# Designing a nanobody against a Paenibacillus DNA-binding protein

The target is a DNA-binding protein from Paenibacillus, possibly a single domain of it.

Target sequence: MLVYGVNRIAKVLGCSPITVRRIISKHEDFPFNWLSDIGTFEFNTDACQEWWDTHRNVVMKKQIPTNALQQSKFAQKLGVSTRLIAIWRQRGLPAEKLTDGSVWINRRTAKQWFLEQKDERTKFYAEKI

Starting nanobody, numbered sequentially along the chain: QVQLQESGGGLVQAGGSLRLSCAASGRTDHIIEMAWFRQTPGKEREFVAAIFLRSGRTLYADSVKGRLTISRGNAKNTVSLQMNVLKPDDTAVYYCAALDVNDYSAREYWGQGTQVTVSS

Here is the predicted structure of the unmutated complex.
């Protein structure tokens, strides 16, 4: 079955249009056809679904940072509020926001950031990570 | 914004050769594919060849296989079209196109075209 446009194929695959564009730009074996005369993508849904089923775990895992916790889990591990995490992020705590809006904090870089602060309370949190 | 500039067109006798070149300038970081199209008066624009810039993988129209070769140029975001054993039927305006795909949009950019004329 042929569908046209990134939004339509994203709905078929169960992902965002941003994810589809990233796949197109990074994975040259993803099946698409660009129709220059009307300025849109054409997709064969069966071919795209087959590619997706073969690559879904790799694509989704590449979006999740290694050795990192989602912000809520990071806060839970330290016994602090997510508001305090937000304050730390404003002060330079490294964090990564994924395309789905979730915020992830790398445990190693966070530990280093806590140790670099001149506050004994943050040294306590570096030990808890 | 991407600007494309073609060069290398001209007049050539049947059986001869030409090399077209196209250079992309401006915000080129998201160009994934560059292509050549051609158009004769009164006809629809025809796909000729495309190349994926990262891998070098190529696609050709059946009508040009074995005679025309698309390749990446020496400079970044430059492609060329080597045209051999030219026929009068190859007479056309040749256009360069670039497909730009980022997280938020896909857009195709076009050059102004360069005339190729093949005489008997």
């Amino acid at each position: 079955m042929l569908v046209y446009g990134v939004n339509r194929i994203a709905k078929v695959l169960g992902c965002s249009p941003i994810t589809v564009r990233r796949i197109i730009s990074k994975h040259e074996d993803f099946p698409f056809n660009w129709l220059s005369d009307i300025g849109t993508f054409e997709f064969n849904t069966d071919a795209c679904q087959e590619w997706w089923d073969t690559h879904r775990n790799v694509v989704m895992k590449k979006q999740i940072p290694t050795n990192a916790l989602q912000q809520s889990k990071f806060a839970q591990k330290l016994g602090v509020s997510t508001r305090l995490i937000a304050i730390w992020r404003q002060r330079g705590l490294p964090a990564e926001k994924l395309t789905d809006g979730s915020v992830w904090i790398n445990r190693r870089t966070a530990k280093q950031w806590f140790l670099e602060q001149k506050d004994e309370r943050t040294k306590f949190y570096a030990e808890k990570i | 914004q991407v600007q494309l500039q073609e060069s290398g067109g001209g007049l050539v006798q049947a059986g001869g050769s030409l090399r077209l070149s196209c250079a992309a300038s401006g915000r080129t970081d998201h160009i994934i594919e560059m292509a050549w199209f051609r158009q004769t008066p009164g006809k629809e624009r025809e796909f000729v060849a495309a190349i994926f810039l990262r891998s070098g993988r190529t696609l050709y129209a059946d009508s040009v296989k074995g005679r025309l070769t698309i390749s990446r140029g020496n400079a970044k975001n430059t492609v060329s079209l080597q045209m051999n054993v030219l026929k009068p039927d190859d007479t056309a305006v040749y256009y360069c196109a670039a497909l730009d795909v980022n997280d938020y949009s896909a857009r195709e950019y076009w050059g102004q075209g360069t005339q190729v004329t093949v005489s008997s």

All structures and binding outcomes here are computed predictions, not experimental measurements.

## Trial 1: aspartate 103 to glutamate, tyrosine 104 to tryptophan

In the binder's CDR3, Asp103 rests against the target's Ile18 and Arg22, salt-bridges Arg22, and hydrogen-bonds through its backbone to Arg21. Tyr104 also leans on Ile18. The pair of swaps is predicted to be neutral, so the starting design remains the current lead. Glu103 keeps both polar links, while the tryptophan only grazes the target's Arg21 and Thr109, apparently gaining little from its larger ring.

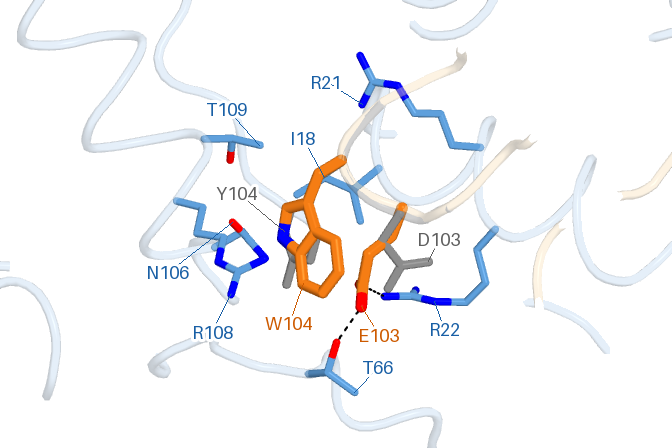
Aspartate 103 to glutamate and tyrosine 104 to tryptophan near target Ile18, Arg21 and Arg22, with old side chains gray, new ones orange and target residues blue. These views use one predicted model apiece and draw its polar contacts as dashes; some don't hold up in repeat predictions, and the text doesn't count them.

## Trial 2: arginine 57 to isoleucine, valine 101 to leucine

Arg57 in CDR2 brushes the target's Glu28, and Val101 in CDR3 sits against target Arg21 and Ile24. Predicted affinity is far lower, and the model cannot place the variant reliably. Leucine may crowd the helix beneath it, or the lost positive charge near Glu28 may matter.

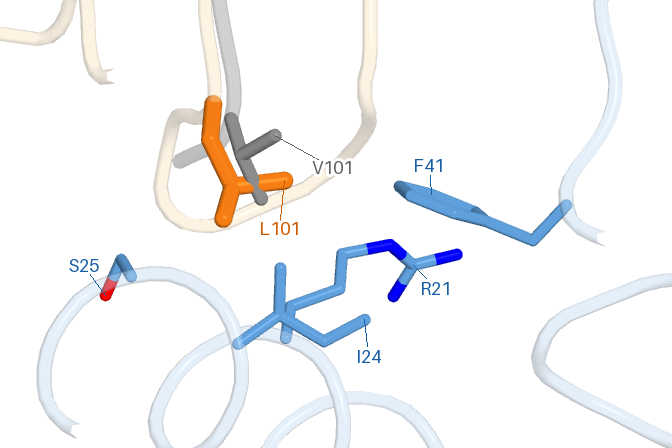
Valine 101 to leucine, beside target Arg21, Ile24 and Ser25.

## Trial 3: histidine 30 to asparagine, glutamate 33 to glutamine

Neither of these CDR1 residues touches the target consistently. The swaps are predicted to be beneficial, and both enter the current lead. The new side chains make no lasting contact either, although binder Arg54 now lies against target Glu28. An indirect effect on loop shape or charge is possible, but the contacts do not really explain the gain.

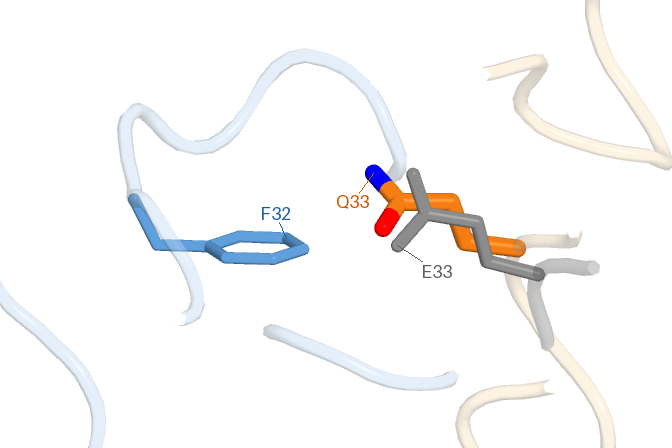
Glutamate 33 to glutamine, with target Phe32.

## Trial 4: aspartate 29 to phenylalanine, aspartate 103 to glutamate

Asp29 in CDR1 has no stable partner, while Asp103 engages the target's Ile18, Arg21 and Arg22. Predicted affinity is about the same, and neither swap is kept. Phe29 finds no partner here. Glu103 preserves the salt bridge and backbone bond, which may be enough, though it and binder Tyr104 both slip off Ile18.

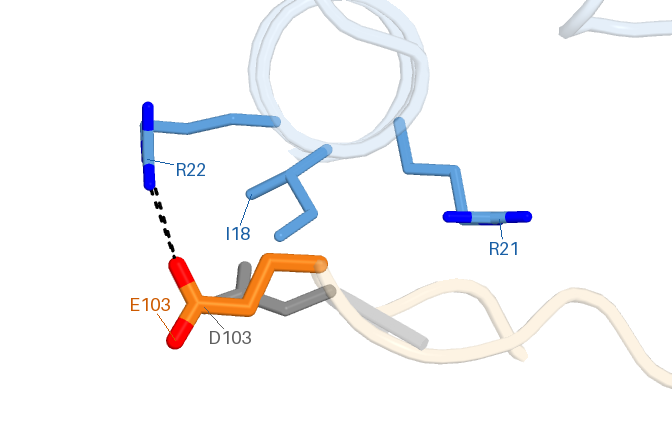
Aspartate 103 to glutamate, facing target Ile18, Arg21 and Arg22.

## Trial 5: arginine 54 to lysine, tyrosine 104 to arginine, glutamate 108 to tyrosine

Arg54 in CDR2 hydrogen-bonds to the target's Ser25 backbone and to Glu28. Tyr104 touches target Ile18, and Glu108 in CDR3 hydrogen-bonds to target Trp34 and Ser36. The combination is predicted to be severely deleterious, leaving no trustworthy pose. Separate parts of the interface are disturbed at once, so no single swap can be blamed.

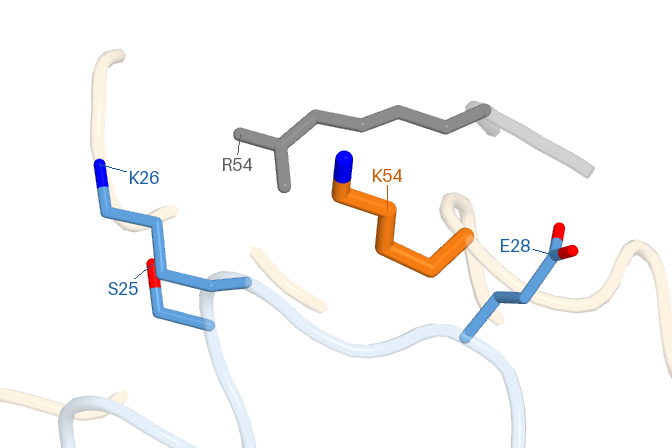
Arginine 54 to lysine, near target Ser25, Lys26 and Glu28.

## Trial 6: arginine 54 to tryptophan, valine 101 to glutamate, tyrosine 104 to valine

Arg54 bridges the target's Ser25 and Glu28, Val101 covers Arg21 and Ile24, and Tyr104 meets Ile18. This variant is inferior by the score. It docks differently, with Trp54 against target Lys26, Glu101 salt-bridged to Arg22 and Lys26, and Val104 out of steady contact. The new ion pairs seem not to repay the loss of the original fit.

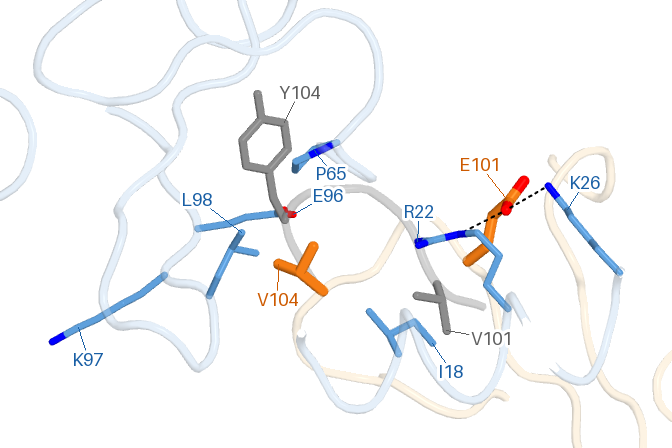
Valine 101 to glutamate and tyrosine 104 to valine, with target Ile18, Arg22 and Lys26.

## Trial 7: leucine 53 to glycine, arginine 54 to glycine, leucine 99 to asparagine

Leu53 skims the target's Glu28, Arg54 bonds to Ser25 and Glu28, and Leu99 in CDR3 lies against target Trp34. These swaps are predicted to be very harmful, and no dependable complex emerges. Adjacent glycines probably loosen CDR2, while asparagine is a poor substitute for a hydrocarbon against an indole ring.

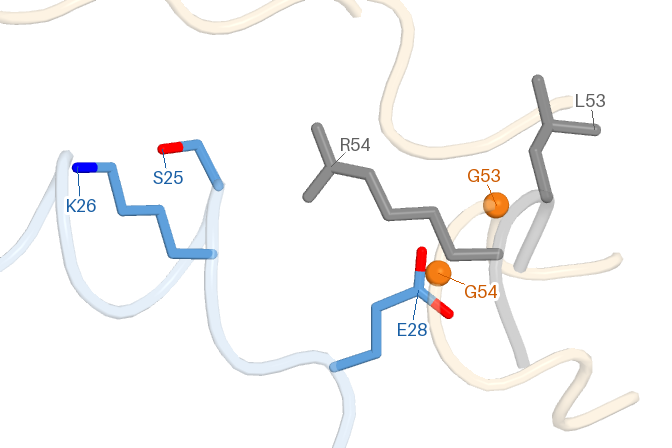
Leucine 53 and arginine 54 to glycine, beside target Ser25, Lys26 and Glu28.

## Trial 8: isoleucine 32 to arginine, serine 55 to asparagine, aspartate 103 to glutamate

The binder's Ile32, in CDR1, nestles among target Ile24, Ser25 and Phe32. Ser55 in CDR2 hydrogen-bonds to target Glu28, and Asp103 pairs with Arg22. Predicted affinity is much lower. Arg32 bonds to the Ile24 backbone but leaves the target's phenylalanine, Asn55 still reaches Glu28, and Glu103 lacks the salt bridge. Since glutamate is tolerated in other trials, I suspect the charge placed on a largely hydrophobic patch, though that swap is not isolated.

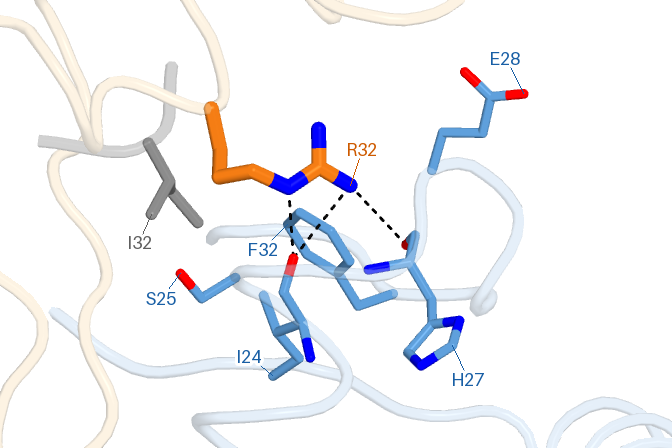
Isoleucine 32 to arginine, among target Ile24, Ser25 and Phe32.

## Trial 9: arginine 57 to methionine, tyrosine 104 to threonine, alanine 106 to serine

In the current lead, Arg57 hydrogen-bonds to the target's Glu28 backbone, Tyr104 contacts Ile18, and Ala106 in CDR3 tucks against target Trp34 and Phe41. The set is predicted to be deleterious. Met57 cannot supply that bond, and Thr104 merely grazes Arg21. Ser106 keeps its aromatic neighbors, though its hydroxyl may suit them less well than a plain methyl group.

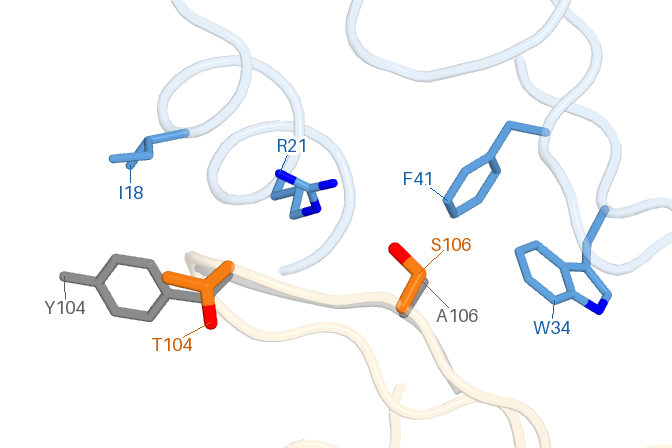
Tyrosine 104 to threonine and alanine 106 to serine, with target Ile18, Arg21, Trp34 and Phe41.

## Trial 10: isoleucine 32 to leucine, arginine 54 to tyrosine, tyrosine 104 to tryptophan

Ile32 fills the patch at target Ile24, Ser25 and Phe32, Arg54 holds Ser25 and Glu28, and Tyr104 rests on Ile18. By the score, the result is far inferior. The binder shifts, bringing Leu32 to target Arg22 and Ser25, Tyr54 to Lys26, and the tryptophan to Pro65 and Glu96. As in trial 6, a ring at position 54 accompanies a changed pose, suggesting that arginine helps set the register.

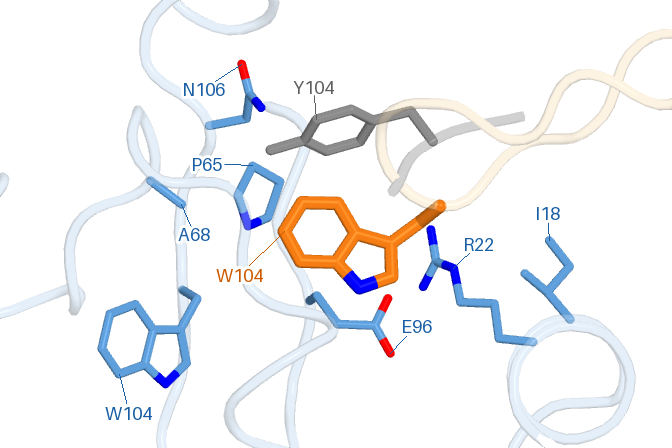
Tyrosine 104 to tryptophan, near target Ile18, Pro65 and Glu96.

## Trial 11: phenylalanine 52 to leucine, arginine 54 to glutamate, aspartate 103 to threonine

Phe52 in CDR2 lies across target Glu28 and Phe32, Arg54 bonds to Ser25 and Glu28, and Asp103 salt-bridges Arg22. Predicted affinity falls sharply. Leu52 no longer reaches Phe32, Glu54 puts a negative charge beside Glu28, and Thr103 gives up the salt bridge. Lost packing and poorer charge matching could both contribute.

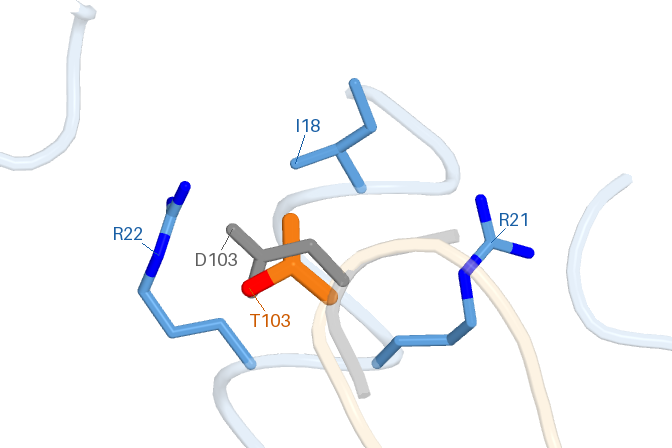
Aspartate 103 to threonine, beside target Ile18, Arg21 and Arg22.

## Trial 12: glutamine 33 to glutamate, arginine 57 to lysine, aspartate 103 to glutamate

Gln33 has no regular target contact, Arg57 bonds to the target's Glu28 backbone, and Asp103 pairs with Arg22. Together the swaps are predicted to be harmful. Glu103 keeps its interactions, but Lys57 loses hold of the target, and the restored Glu33 only brushes Phe32. Positive charge alone may be insufficient at position 57, although undoing part of trial 3 could also be responsible.

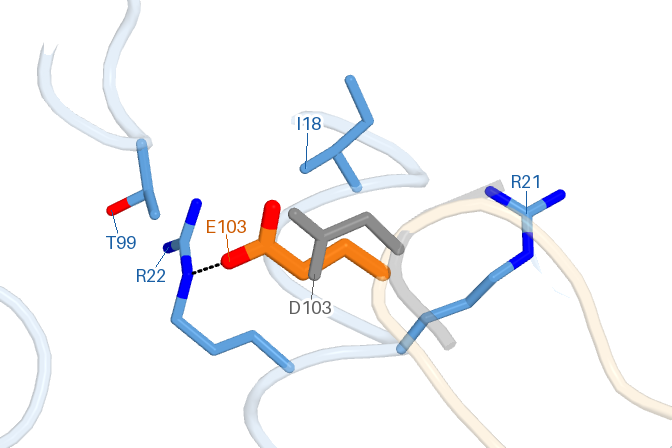
Aspartate 103 to glutamate, with target Ile18, Arg21 and Arg22.

## Trial 13: arginine 57 to asparagine, asparagine 102 to glutamine, tyrosine 104 to glutamate

Arg57 reaches the target's Glu28 backbone, Asn102 in CDR3 skims Arg21, and Tyr104 leans on Ile18. Predicted affinity is lower. Asn57 makes no stable contact, and Gln102 and Glu104 only graze Arg21. A hydrogen bond and a hydrophobic contact thus disappear with little in return, which probably accounts for the decline.

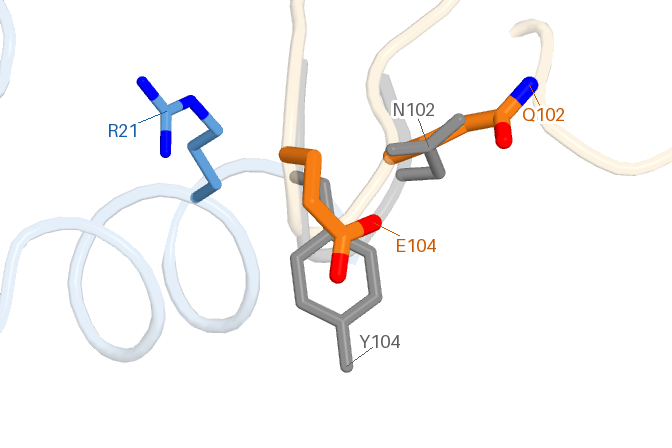
Asparagine 102 to glutamine and tyrosine 104 to glutamate, near target Arg21.

## Trial 14: asparagine 102 to threonine, aspartate 103 to glutamate, tyrosine 104 to tryptophan

Asn102 lightly touches target Arg21, Asp103 engages Ile18, Arg21 and Arg22, and Tyr104 meets Ile18. The swaps are predicted to be helpful, and all three pass into the current lead.

Thr102 remains peripheral, but Glu103 adds hydrogen bonds to target Thr66 while keeping its salt bridge. The binder's Trp104 bonds to the Thr66 backbone and settles among the target's Ile18, Pro65, Ala68, Glu96, Trp104, Ile105 and Asn106, a site that seems suited to a broad ring with a hydrogen-bond donor. The same swaps at 103 and 104 are neutral in trial 1, so the gain appears to depend on Thr102, the CDR1 changes, or both.

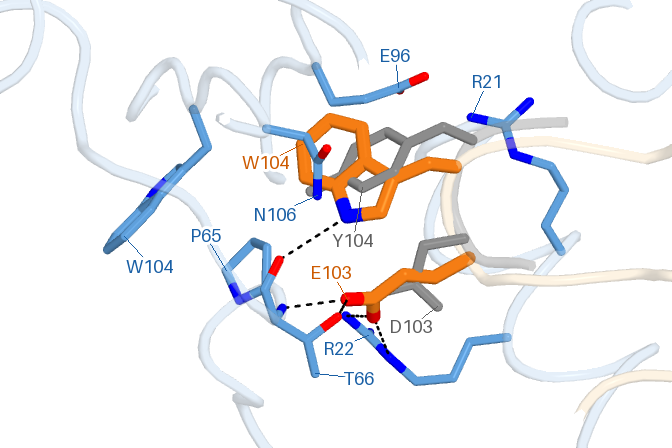
Aspartate 103 to glutamate and tyrosine 104 to tryptophan, with target Arg22, Pro65, Thr66, Glu96 and Trp104.

## Trial 15: leucine 99 to tyrosine, serine 105 to glutamate

Leu99 sits against target Trp34, and Ser105 in CDR3 just reaches Arg21. The pair is predicted to be strongly deleterious, and the binder's placement becomes uncertain. Tyrosine may be too bulky beside Trp34, or glutamate may unsettle the loop.

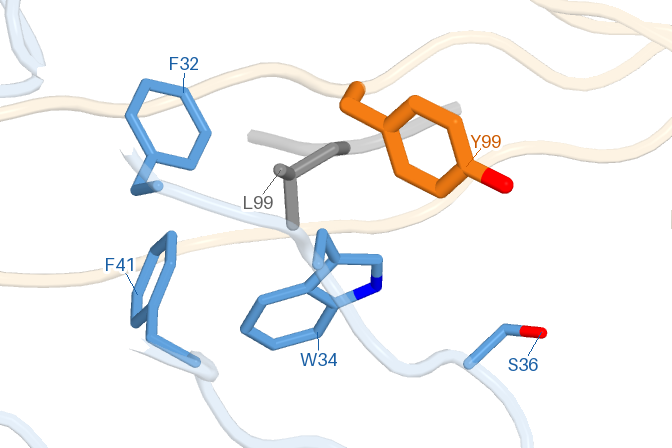
Leucine 99 to tyrosine, near target Phe32, Trp34 and Phe41.

## Trial 16: aspartate 29 to phenylalanine, leucine 53 to valine, glutamate 108 to glutamine

Asp29 has no consistent partner, Leu53 skims target Glu28, and Glu108 hydrogen-bonds to Trp34 and Ser36. Predicted affinity is higher, and the variant becomes the current lead.

Phe29 now lies against the target's Arg108, Val53 stays marginal, and binder Gln108 keeps the hydrogen bonds without the charge. Elsewhere, binder Asn30 bonds to the target's Ser25 backbone, binder Trp104 reaches Ala95, and binder Arg107 salt-bridges target Glu116. The wider interface plausibly explains the gain, but Phe29 finds no partner in trial 4, so its value probably depends on context.

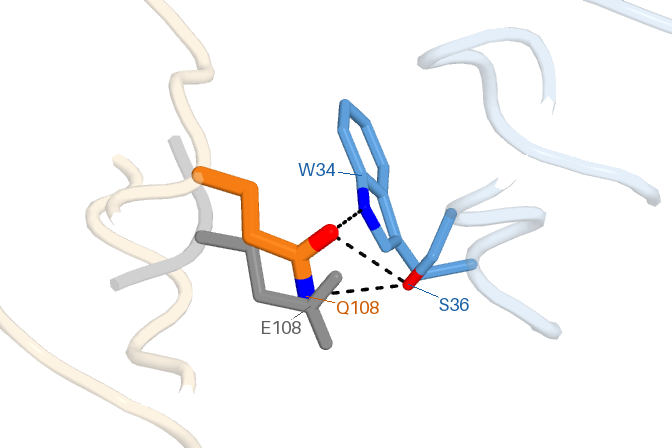
Glutamate 108 to glutamine, beside target Trp34 and Ser36.

## Trial 17: phenylalanine 29 to aspartate, phenylalanine 52 to arginine

Phe29 contacts the target's Arg108, and Phe52 covers Glu28 and Phe32. The variant is inferior by the score and is set aside. Asp29 loses contact, while Arg52 stays against Phe32 and bonds to the backbones of Glu28 and Phe32. Binder Asn30 and Arg57 lose their own hydrogen bonds, so the new ones may merely replace others while aromatic packing is sacrificed.

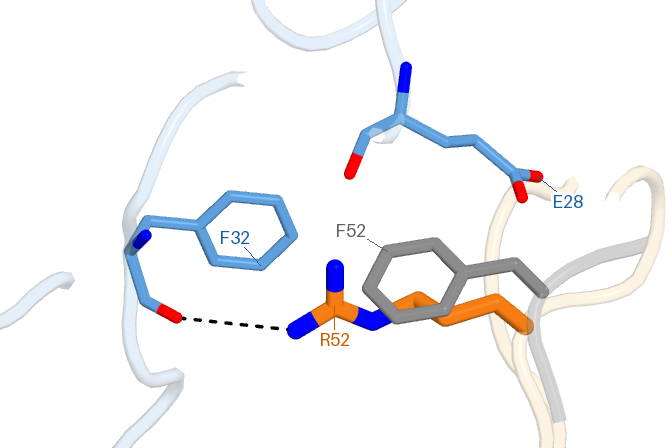
Phenylalanine 52 to arginine, with target Glu28 and Phe32.

## What this target wants from a binder

The best design comes from trial 16 and carries the swaps of trials 3, 14 and 16. Its predicted affinity is far higher than that of the starting nanobody, and its interface is modelled with confidence.

Final sequence: QVQLQESGGGLVQAGGSLRLSCAASGRTFNIIQMAWFRQTPGKEREFVAAIFVRSGRTLYADSVKGRLTISRGNAKNTVSLQMNVLKPDDTAVYYCAALDVTEWSARQYWGQGTQVTVSS

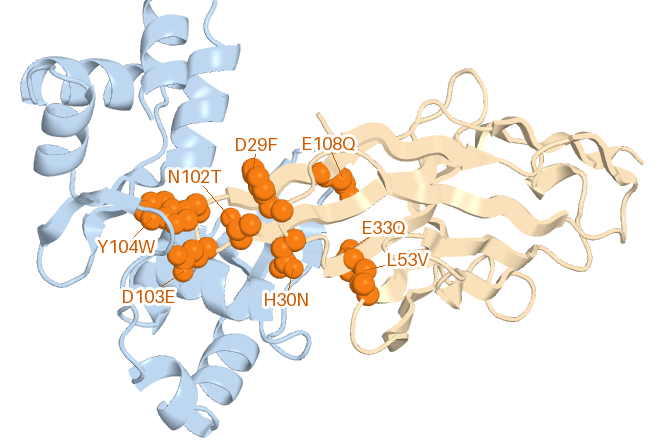
The final complex, with the target pale blue, the binder pale orange and side chains that differ from the start as orange spheres.

Because swaps always come in groups, preferences at single positions are inferences. In CDR3, the predictions favor an acid at 103 for target Arg22, with glutamate also reaching Thr66, and tryptophan at 104 for the site around target Pro65 and Glu96, in a design that also has Thr102, Asn30 and Gln33. They favor modest hydrophobic side chains, with Val101 on the target's Ile24 and Ser25, and Leu99 and Ala106 on its Trp34. Binder Gln108 supplies hydrogen bonds to target Trp34 and Ser36, while framework Phe37 and Trp110 rest on Ser36, and Arg107 pairs with target Glu116.

Around the target's Ser25, Glu28 and Phe32, the predictions favor hydrophobic Ile32 and Phe52, a hydrogen-bonding Ser55, and arginines at 54 and 57. Every variant replacing either arginine fares worse, even with lysine. At the rim, binder Phe29 can cover target Arg108.

The predictions disfavor an acid facing target Glu28, charges at binder positions 32, 52 or 101, extra bulk at 99 or 101, and glycines at 53 and 54.